# Substitutions in a nanobody designed against ribonuclease P protein

The target is the ribonuclease P protein component from Eubacteriales: MKFTTSLKKNHEFKRVYTRGKSVASSHVVLYCLKNGYNANRLGITVGSKVGNAVIRNRVRRRLKEIYRISEDMFSKGWDLVLVSRVRAGEADFKEIRSDFLQVAAKLGLVKQPGLKKEC

The starting nanobody, numbered sequentially along its chain, is: QVKLQESGGGLVQPGESLTLSCAVSVRIDDEFMMGWYRQAPGKQREMVASIAFGDQIFYLDSVKGRFTVSRDNTKNTVKLQMNSLKPEDTAIYYCNAARPGIGGRPDYWGQGTQVTVSS

The site centres on a target helix carrying Asn10, Phe13, Lys14 and Tyr17, beside strands bearing Tyr31, Thr45 and Val83. The nanobody's CDR2 covers this patch, while its CDR1 forms salt bridges with the target's Lys49 and Arg85.

All structures here are computed, and every verdict on binding is inferred from them without measurement. Each mutant is compared with the template, meaning the best design so far.

## Pro100 to Thr

Replacing Pro100 with Thr in CDR3 is predicted to be very harmful, and the starting design remains the template. The proline packs against the target's Val29, whereas the mutant cannot be placed reliably on the target. Proline restricts the backbone, so the loop may lose its shape along with that contact.

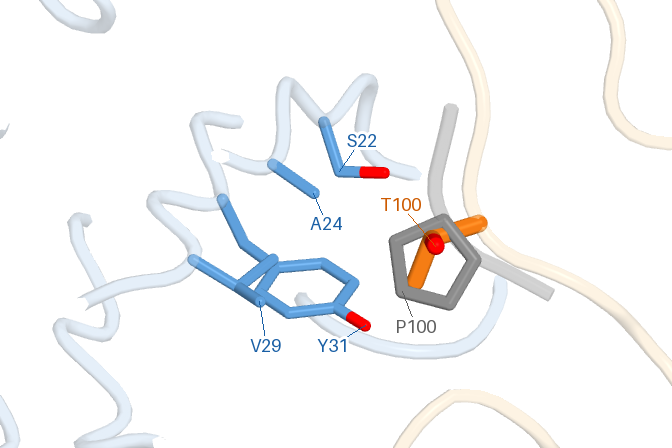
Pro100 to Thr near Ser22, Ala24, Val29 and Tyr31, with the old side chain gray, the new one orange and target residues blue. In every panel, a dashed line is a polar contact in that particular model; the discussion ignores those that don't recur across predictions.

## Glu31 to Gly and Phe58 to Asp

This pair is also predicted to be severely harmful and is discarded. Glu31 forms the salt bridge with the target's Arg85, and Phe58 lies against its Asn10, Phe13, Lys14 and Tyr17. No dependable binding mode emerges for the mutant. Either deleting the bridge or putting a carboxylate on a largely nonpolar patch could be responsible.

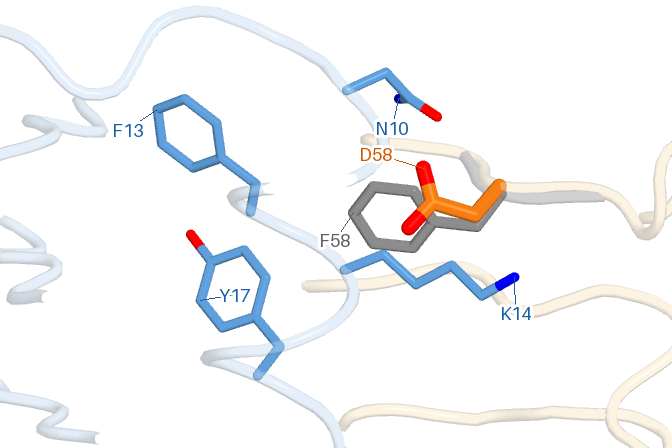
Phe58 to Asp, laid onto the earlier pose, beside target Asn10, Phe13, Lys14 and Tyr17.

## Glu31 to Asp and Ile102 to Ser

Predicted to be helpful, these substitutions give a new template. The shorter acid still pairs with the target's Arg85. Ile102 only grazes the target's Lys106, and Ser102 instead brushes its Ser22. The nanobody gains hydrogen bonds from Asp55 to target Ser48 and from the Gly103 backbone to Ser22, while Pro100 leaves Val29. These bonds may explain the gain, though neither substitution can be credited alone.

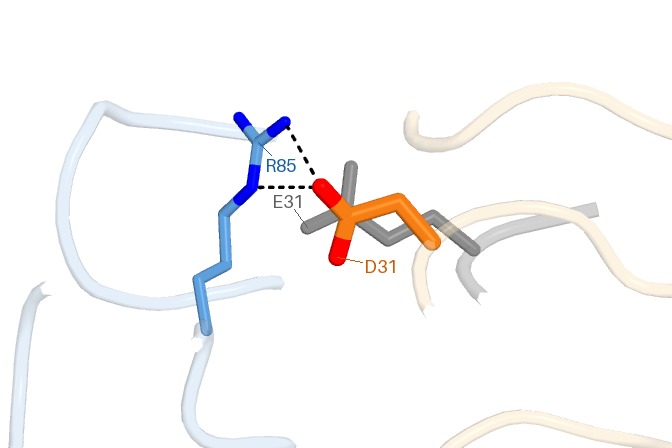
Glu31 to Asp beside the target's Arg85.

## Gln56 to Met

Methionine at this CDR2 position is predicted to be helpful and is carried forward. Gln56 packs on the target's Phe13 and hydrogen-bonds to its Tyr17 and Thr45; Met56 packs against all three. A flexible nonpolar chain probably suits this partly aromatic recess better than an amide. Nearby, the nanobody's Phe53 gains a backbone hydrogen bond to Tyr17, and its Asp55 settles against target Gly47 and bonds to the Ser48 backbone.

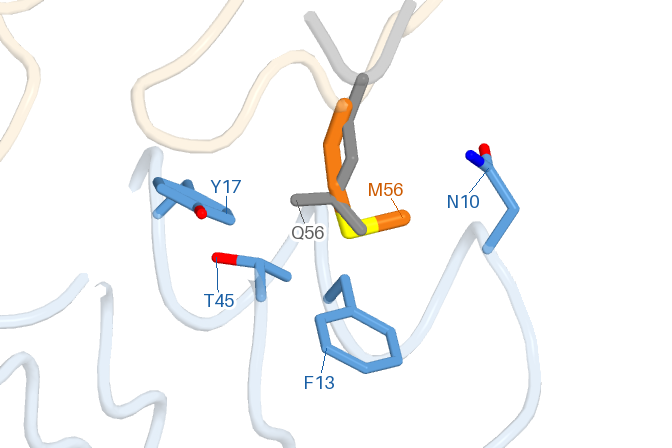
Gln56 to Met among the target's Asn10, Phe13, Tyr17 and Thr45.

## Phe53 to Lys

The prediction for lysine here is strongly harmful, so the template keeps Phe53. That ring rests on the target's Tyr17, Tyr31 and Val83, and the mutant finds no convincing fit. A positive charge is probably costly on this hydrophobic surface, particularly with the target's Arg85 nearby.

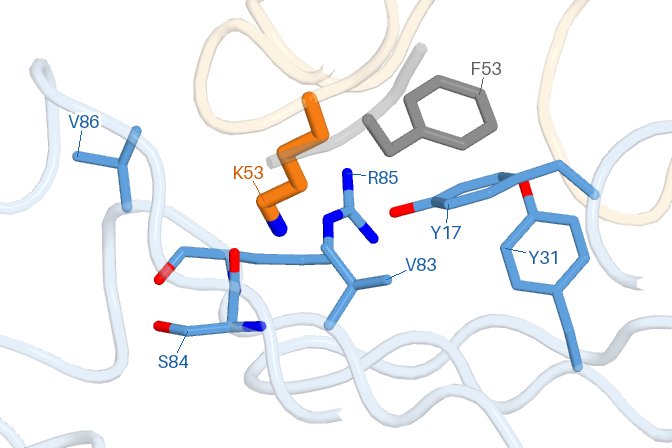
Phe53 to Lys, laid onto the earlier pose, with target Tyr17, Tyr31, Val83 and Arg85.

## Phe53 to Pro

Proline at the same position is predicted to be helpful and enters the template. It retains the packing and backbone hydrogen bond with the target's Tyr17, but gives up Tyr31 and Val83. Contacts alone do not explain the gain. Proline may hold the CDR2 turn in a favourable shape while staying nonpolar, unlike lysine.

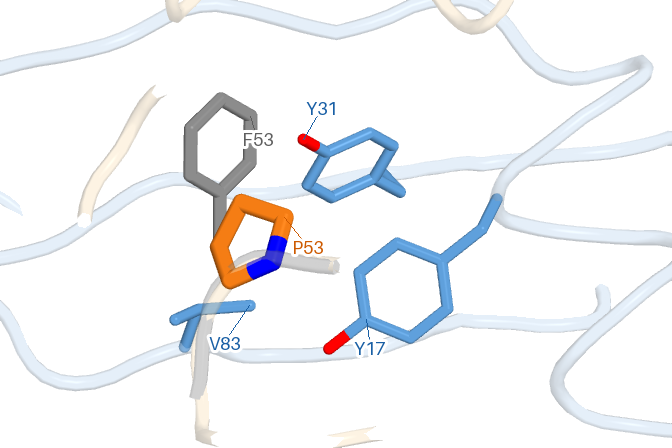
Phe53 to Pro beside the target's Tyr17, Tyr31 and Val83.

## Ile57 to Val, Gly103 to Leu and Arg105 to Lys

Together these are predicted to be harmless, with no real gain, and none is kept. Val57 preserves the hydrogen bond to the target's Asn10, which uses the nanobody's backbone. Leu103 loses glycine's bond to target Ser22 and only skims the surface. Lys105, like the arginine, makes glancing contact around target Thr18, while Pro100 returns to Val29.

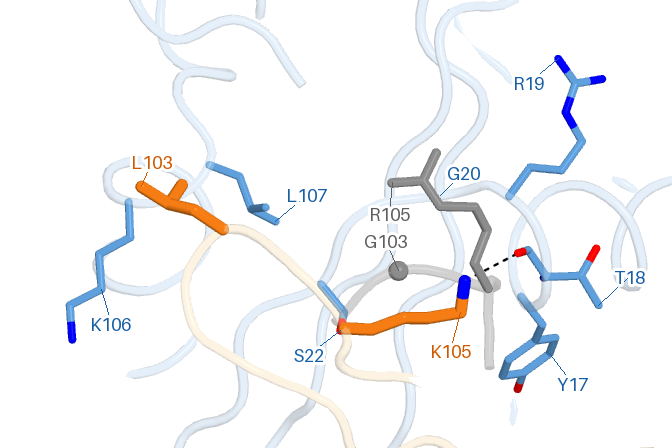
Gly103 to Leu and Arg105 to Lys, with the old binder laid onto the new pose, near target Tyr17, Thr18, Ser22 and Lys106.

## Arg99 to Glu

Reversing this CDR3 charge is predicted to be harmless, and the template stands. An acid might seem attractive against so basic a target, but neither side chain makes a lasting contact with it.

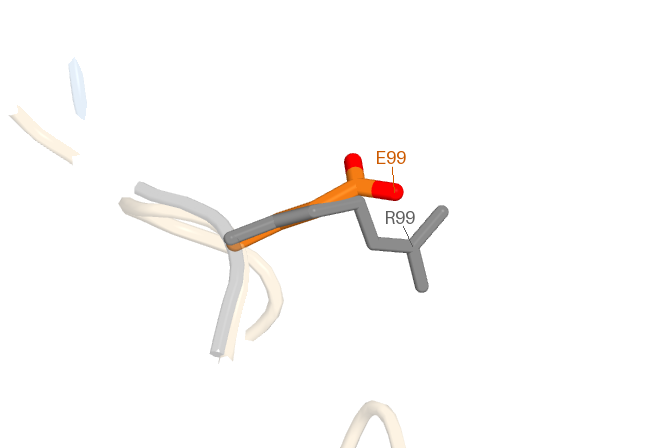
Arg99 to Glu, with no target residue close enough to draw.

## Phe32 to Trp

The larger ring in CDR1 is likewise predicted to be harmless and is not adopted here. Neither aromatic residue engages the target consistently. The nanobody's Pro53 picks up packing on target Val83, without an evident benefit.

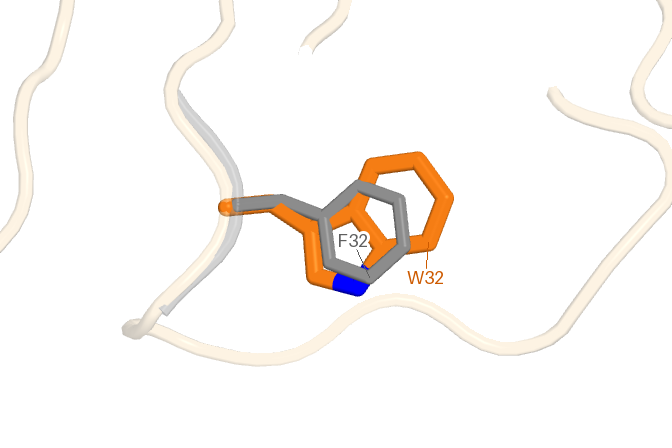
Phe32 to Trp, with no target residue within drawing range.

## Asp31 to Glu

Restoring glutamate is predicted to be harmless, and Asp31 stays. Both acids pack against the target's Arg85 and form the salt bridge; glutamate also reaches the backbone of target Val86. Their equivalence suggests that charge matters more than length, and hints that Ser102 drove the earlier gain, although the template has since changed.

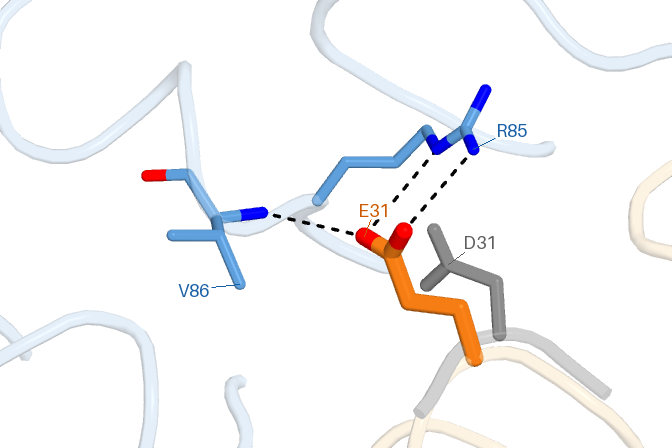
Asp31 to Glu beside the target's Arg85 and Val86.

## Ala52 to Gly

Removing this one methyl group is predicted to be harmful, so alanine is retained. Ala52 packs on the target's Tyr17, whereas glycine makes no persistent contact. The nanobody's Asp55 also loses its packing on target Gly47, though Pro53 gains Val83. The methyl probably both fills space against the tyrosine and steadies CDR2.

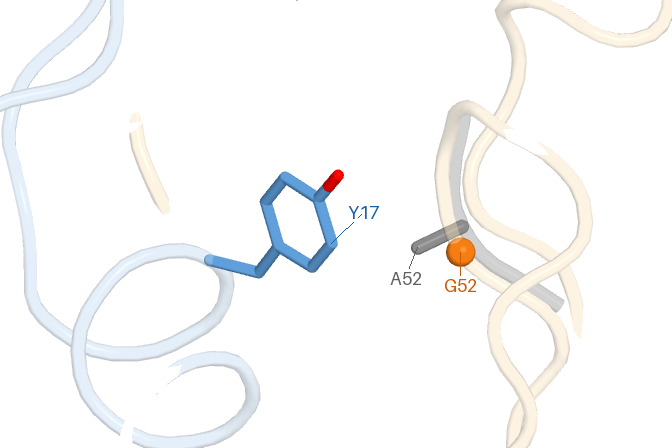
Ala52 to Gly next to the target's Tyr17.

## Phe32 to Trp, Gly103 to Thr and Pro106 to Thr

This combination is predicted to be helpful and becomes the template. None of the new residues contacts the target steadily, and position 103 loses its bond to target Ser22. However, the backbones of the nanobody's Gly101 and Ser102 now hydrogen-bond to the target's Ala24 backbone and Lys106, respectively, and Pro53 packs on Val83. Since Trp32 alone changes little, the threonines may help by reshaping CDR3, but their contributions cannot be separated.

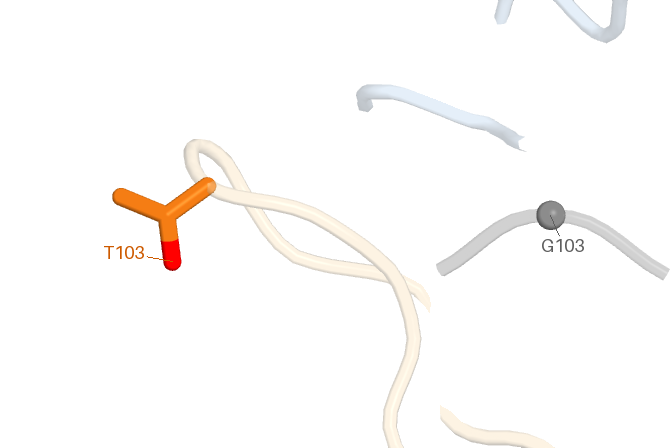
Gly103 to Thr, with the old binder laid onto the new pose and no target residue near enough to draw.

## Gly54 to Tyr, Asp55 to Glu and Phe58 to Leu

These CDR2 substitutions are predicted to be highly harmful and are dropped. Where glycine hardly meets the target, Tyr54 packs on its Thr45, Gly47, Val83 and Ser84 and bonds to the Ser84 backbone. Yet Glu55 loses aspartate's hold on target Gly47 and Ser48, and Leu58 keeps Lys14 and Tyr17 but releases Asn10 and Phe13. Pro53's bond to Tyr17 also goes. The new contacts apparently cannot make up for the lost ones.

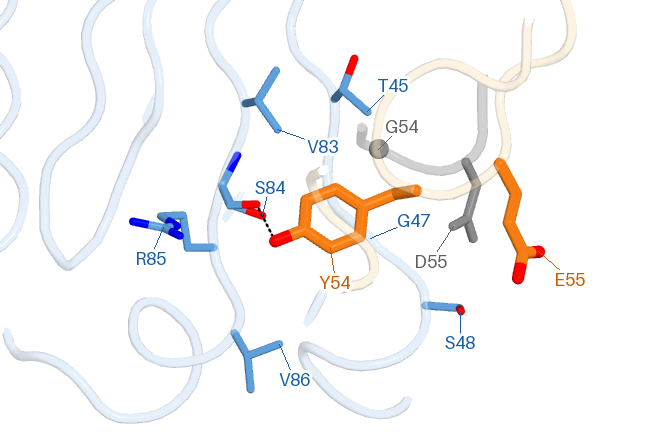
Gly54 to Tyr and Asp55 to Glu near the target's Thr45, Gly47, Ser48, Val83 and Ser84.

## Asp31 to Ser and Asp55 to Asn

Neutralising both acids is predicted to be harmful, leaving the template unchanged. Ser31 offers the target's Arg85 a hydrogen bond in place of a salt bridge, and Asn55 only brushes target Ser48, without aspartate's bonds. The nanobody's Asp30 also loses its bridge to Lys49, and Pro53 and Met56 each lose a contact with Tyr17. This basic surface seems to prefer carboxylates, though either substitution could dominate.

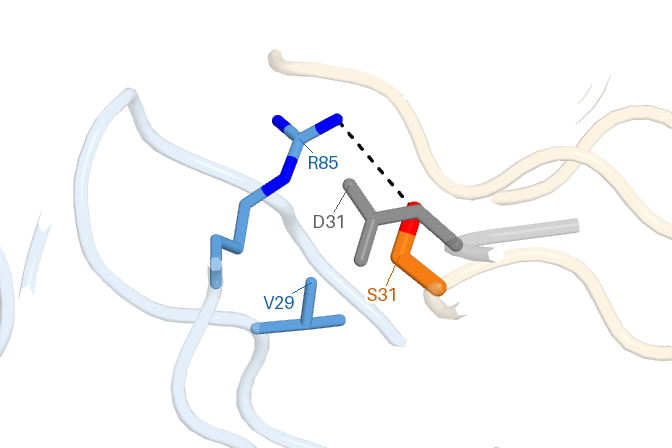
Asp31 to Ser with the target's Val29 and Arg85.

## Phe58 to Val and Arg105 to Gln

A very harmful effect is predicted for this pair, which is not kept. Val58 reaches only the target's Lys14, abandoning Asn10, Phe13 and Tyr17. In this template Arg105 hydrogen-bonds to the target's Tyr17 backbone, whereas Gln105 merely skims its Ser22 and Tyr31. Every mutant lacking Phe58 fares badly, suggesting that the broad ring matters, although each carries other substitutions.

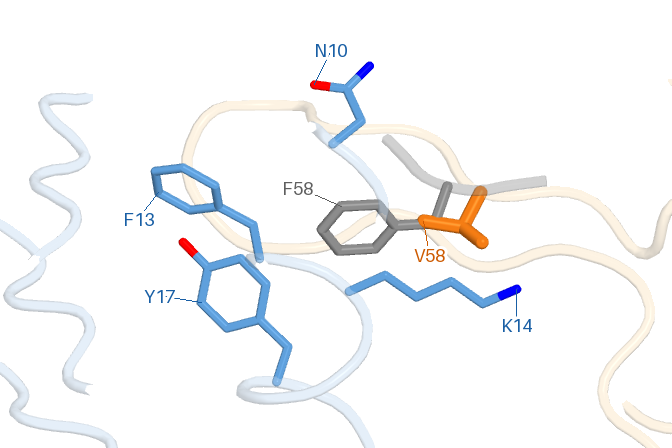
Phe58 to Val facing the target's Asn10, Phe13, Lys14 and Tyr17.

## Gly101 to Phe

Adding this ring to CDR3 is predicted to be harmless, and glycine stays. The hydrogen bond to the target's Ala24 survives, plausibly because it joins two backbones. The nanobody's Pro100 gains packing on target Ser22 and Ala24, but Pro53 loses Val83 and Arg99 approaches the similarly charged Arg85, perhaps cancelling any benefit.

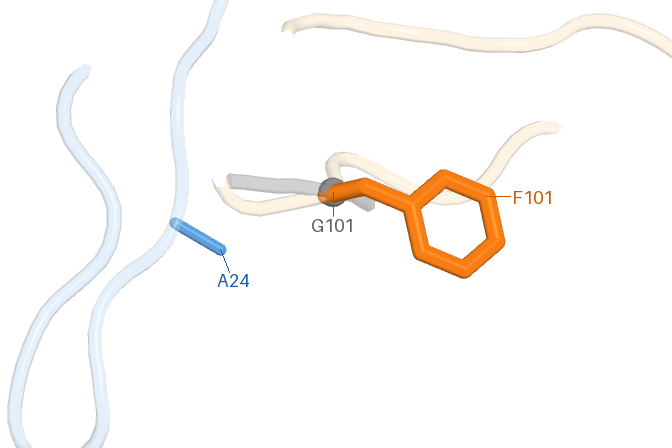
Gly101 to Phe beside the target's Ala24.

## The best design and what the target favours

The best design combines Glu31 to Asp, Phe32 to Trp, Phe53 to Pro, Gln56 to Met, Ile102 to Ser, Gly103 to Thr and Pro106 to Thr. It is predicted to be far better than the start, with a confidently modelled interface.

Its sequence is: QVKLQESGGGLVQPGESLTLSCAVSVRIDDDWMMGWYRQAPGKQREMVASIAPGDMIFYLDSVKGRFTVSRDNTKNTVKLQMNSLKPEDTAIYYCNAARPGSTGRTDYWGQGTQVTVSS

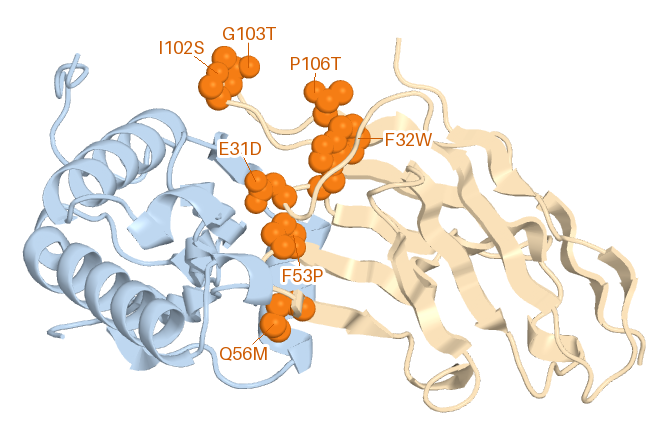
The final complex, with the target pale blue, the nanobody pale orange and side chains that differ from the start as orange spheres.

The predictions favour close nonpolar packing around the target's Phe13 and Tyr17. On the nanobody, that means alanine at 52, proline at 53, methionine at 56 and probably a broad aromatic ring at 58, supported by Met33 and Met47. At the edges they favour acids: Asp30 for the target's Lys49, Asp or Glu at 31 for its Arg85, and Asp55 for its Ser48. CDR3 seems to contribute mainly through shape and backbone hydrogen bonds, with Pro100 worth preserving and latitude at 99 and 101.

The predictions argue against lysine at 53, glycine at 52 and threonine at 100. Less certainly, they also discourage shrinking Phe58, removing the acids, or adding bulk to CDR2 at the expense of its existing hydrogen bonds.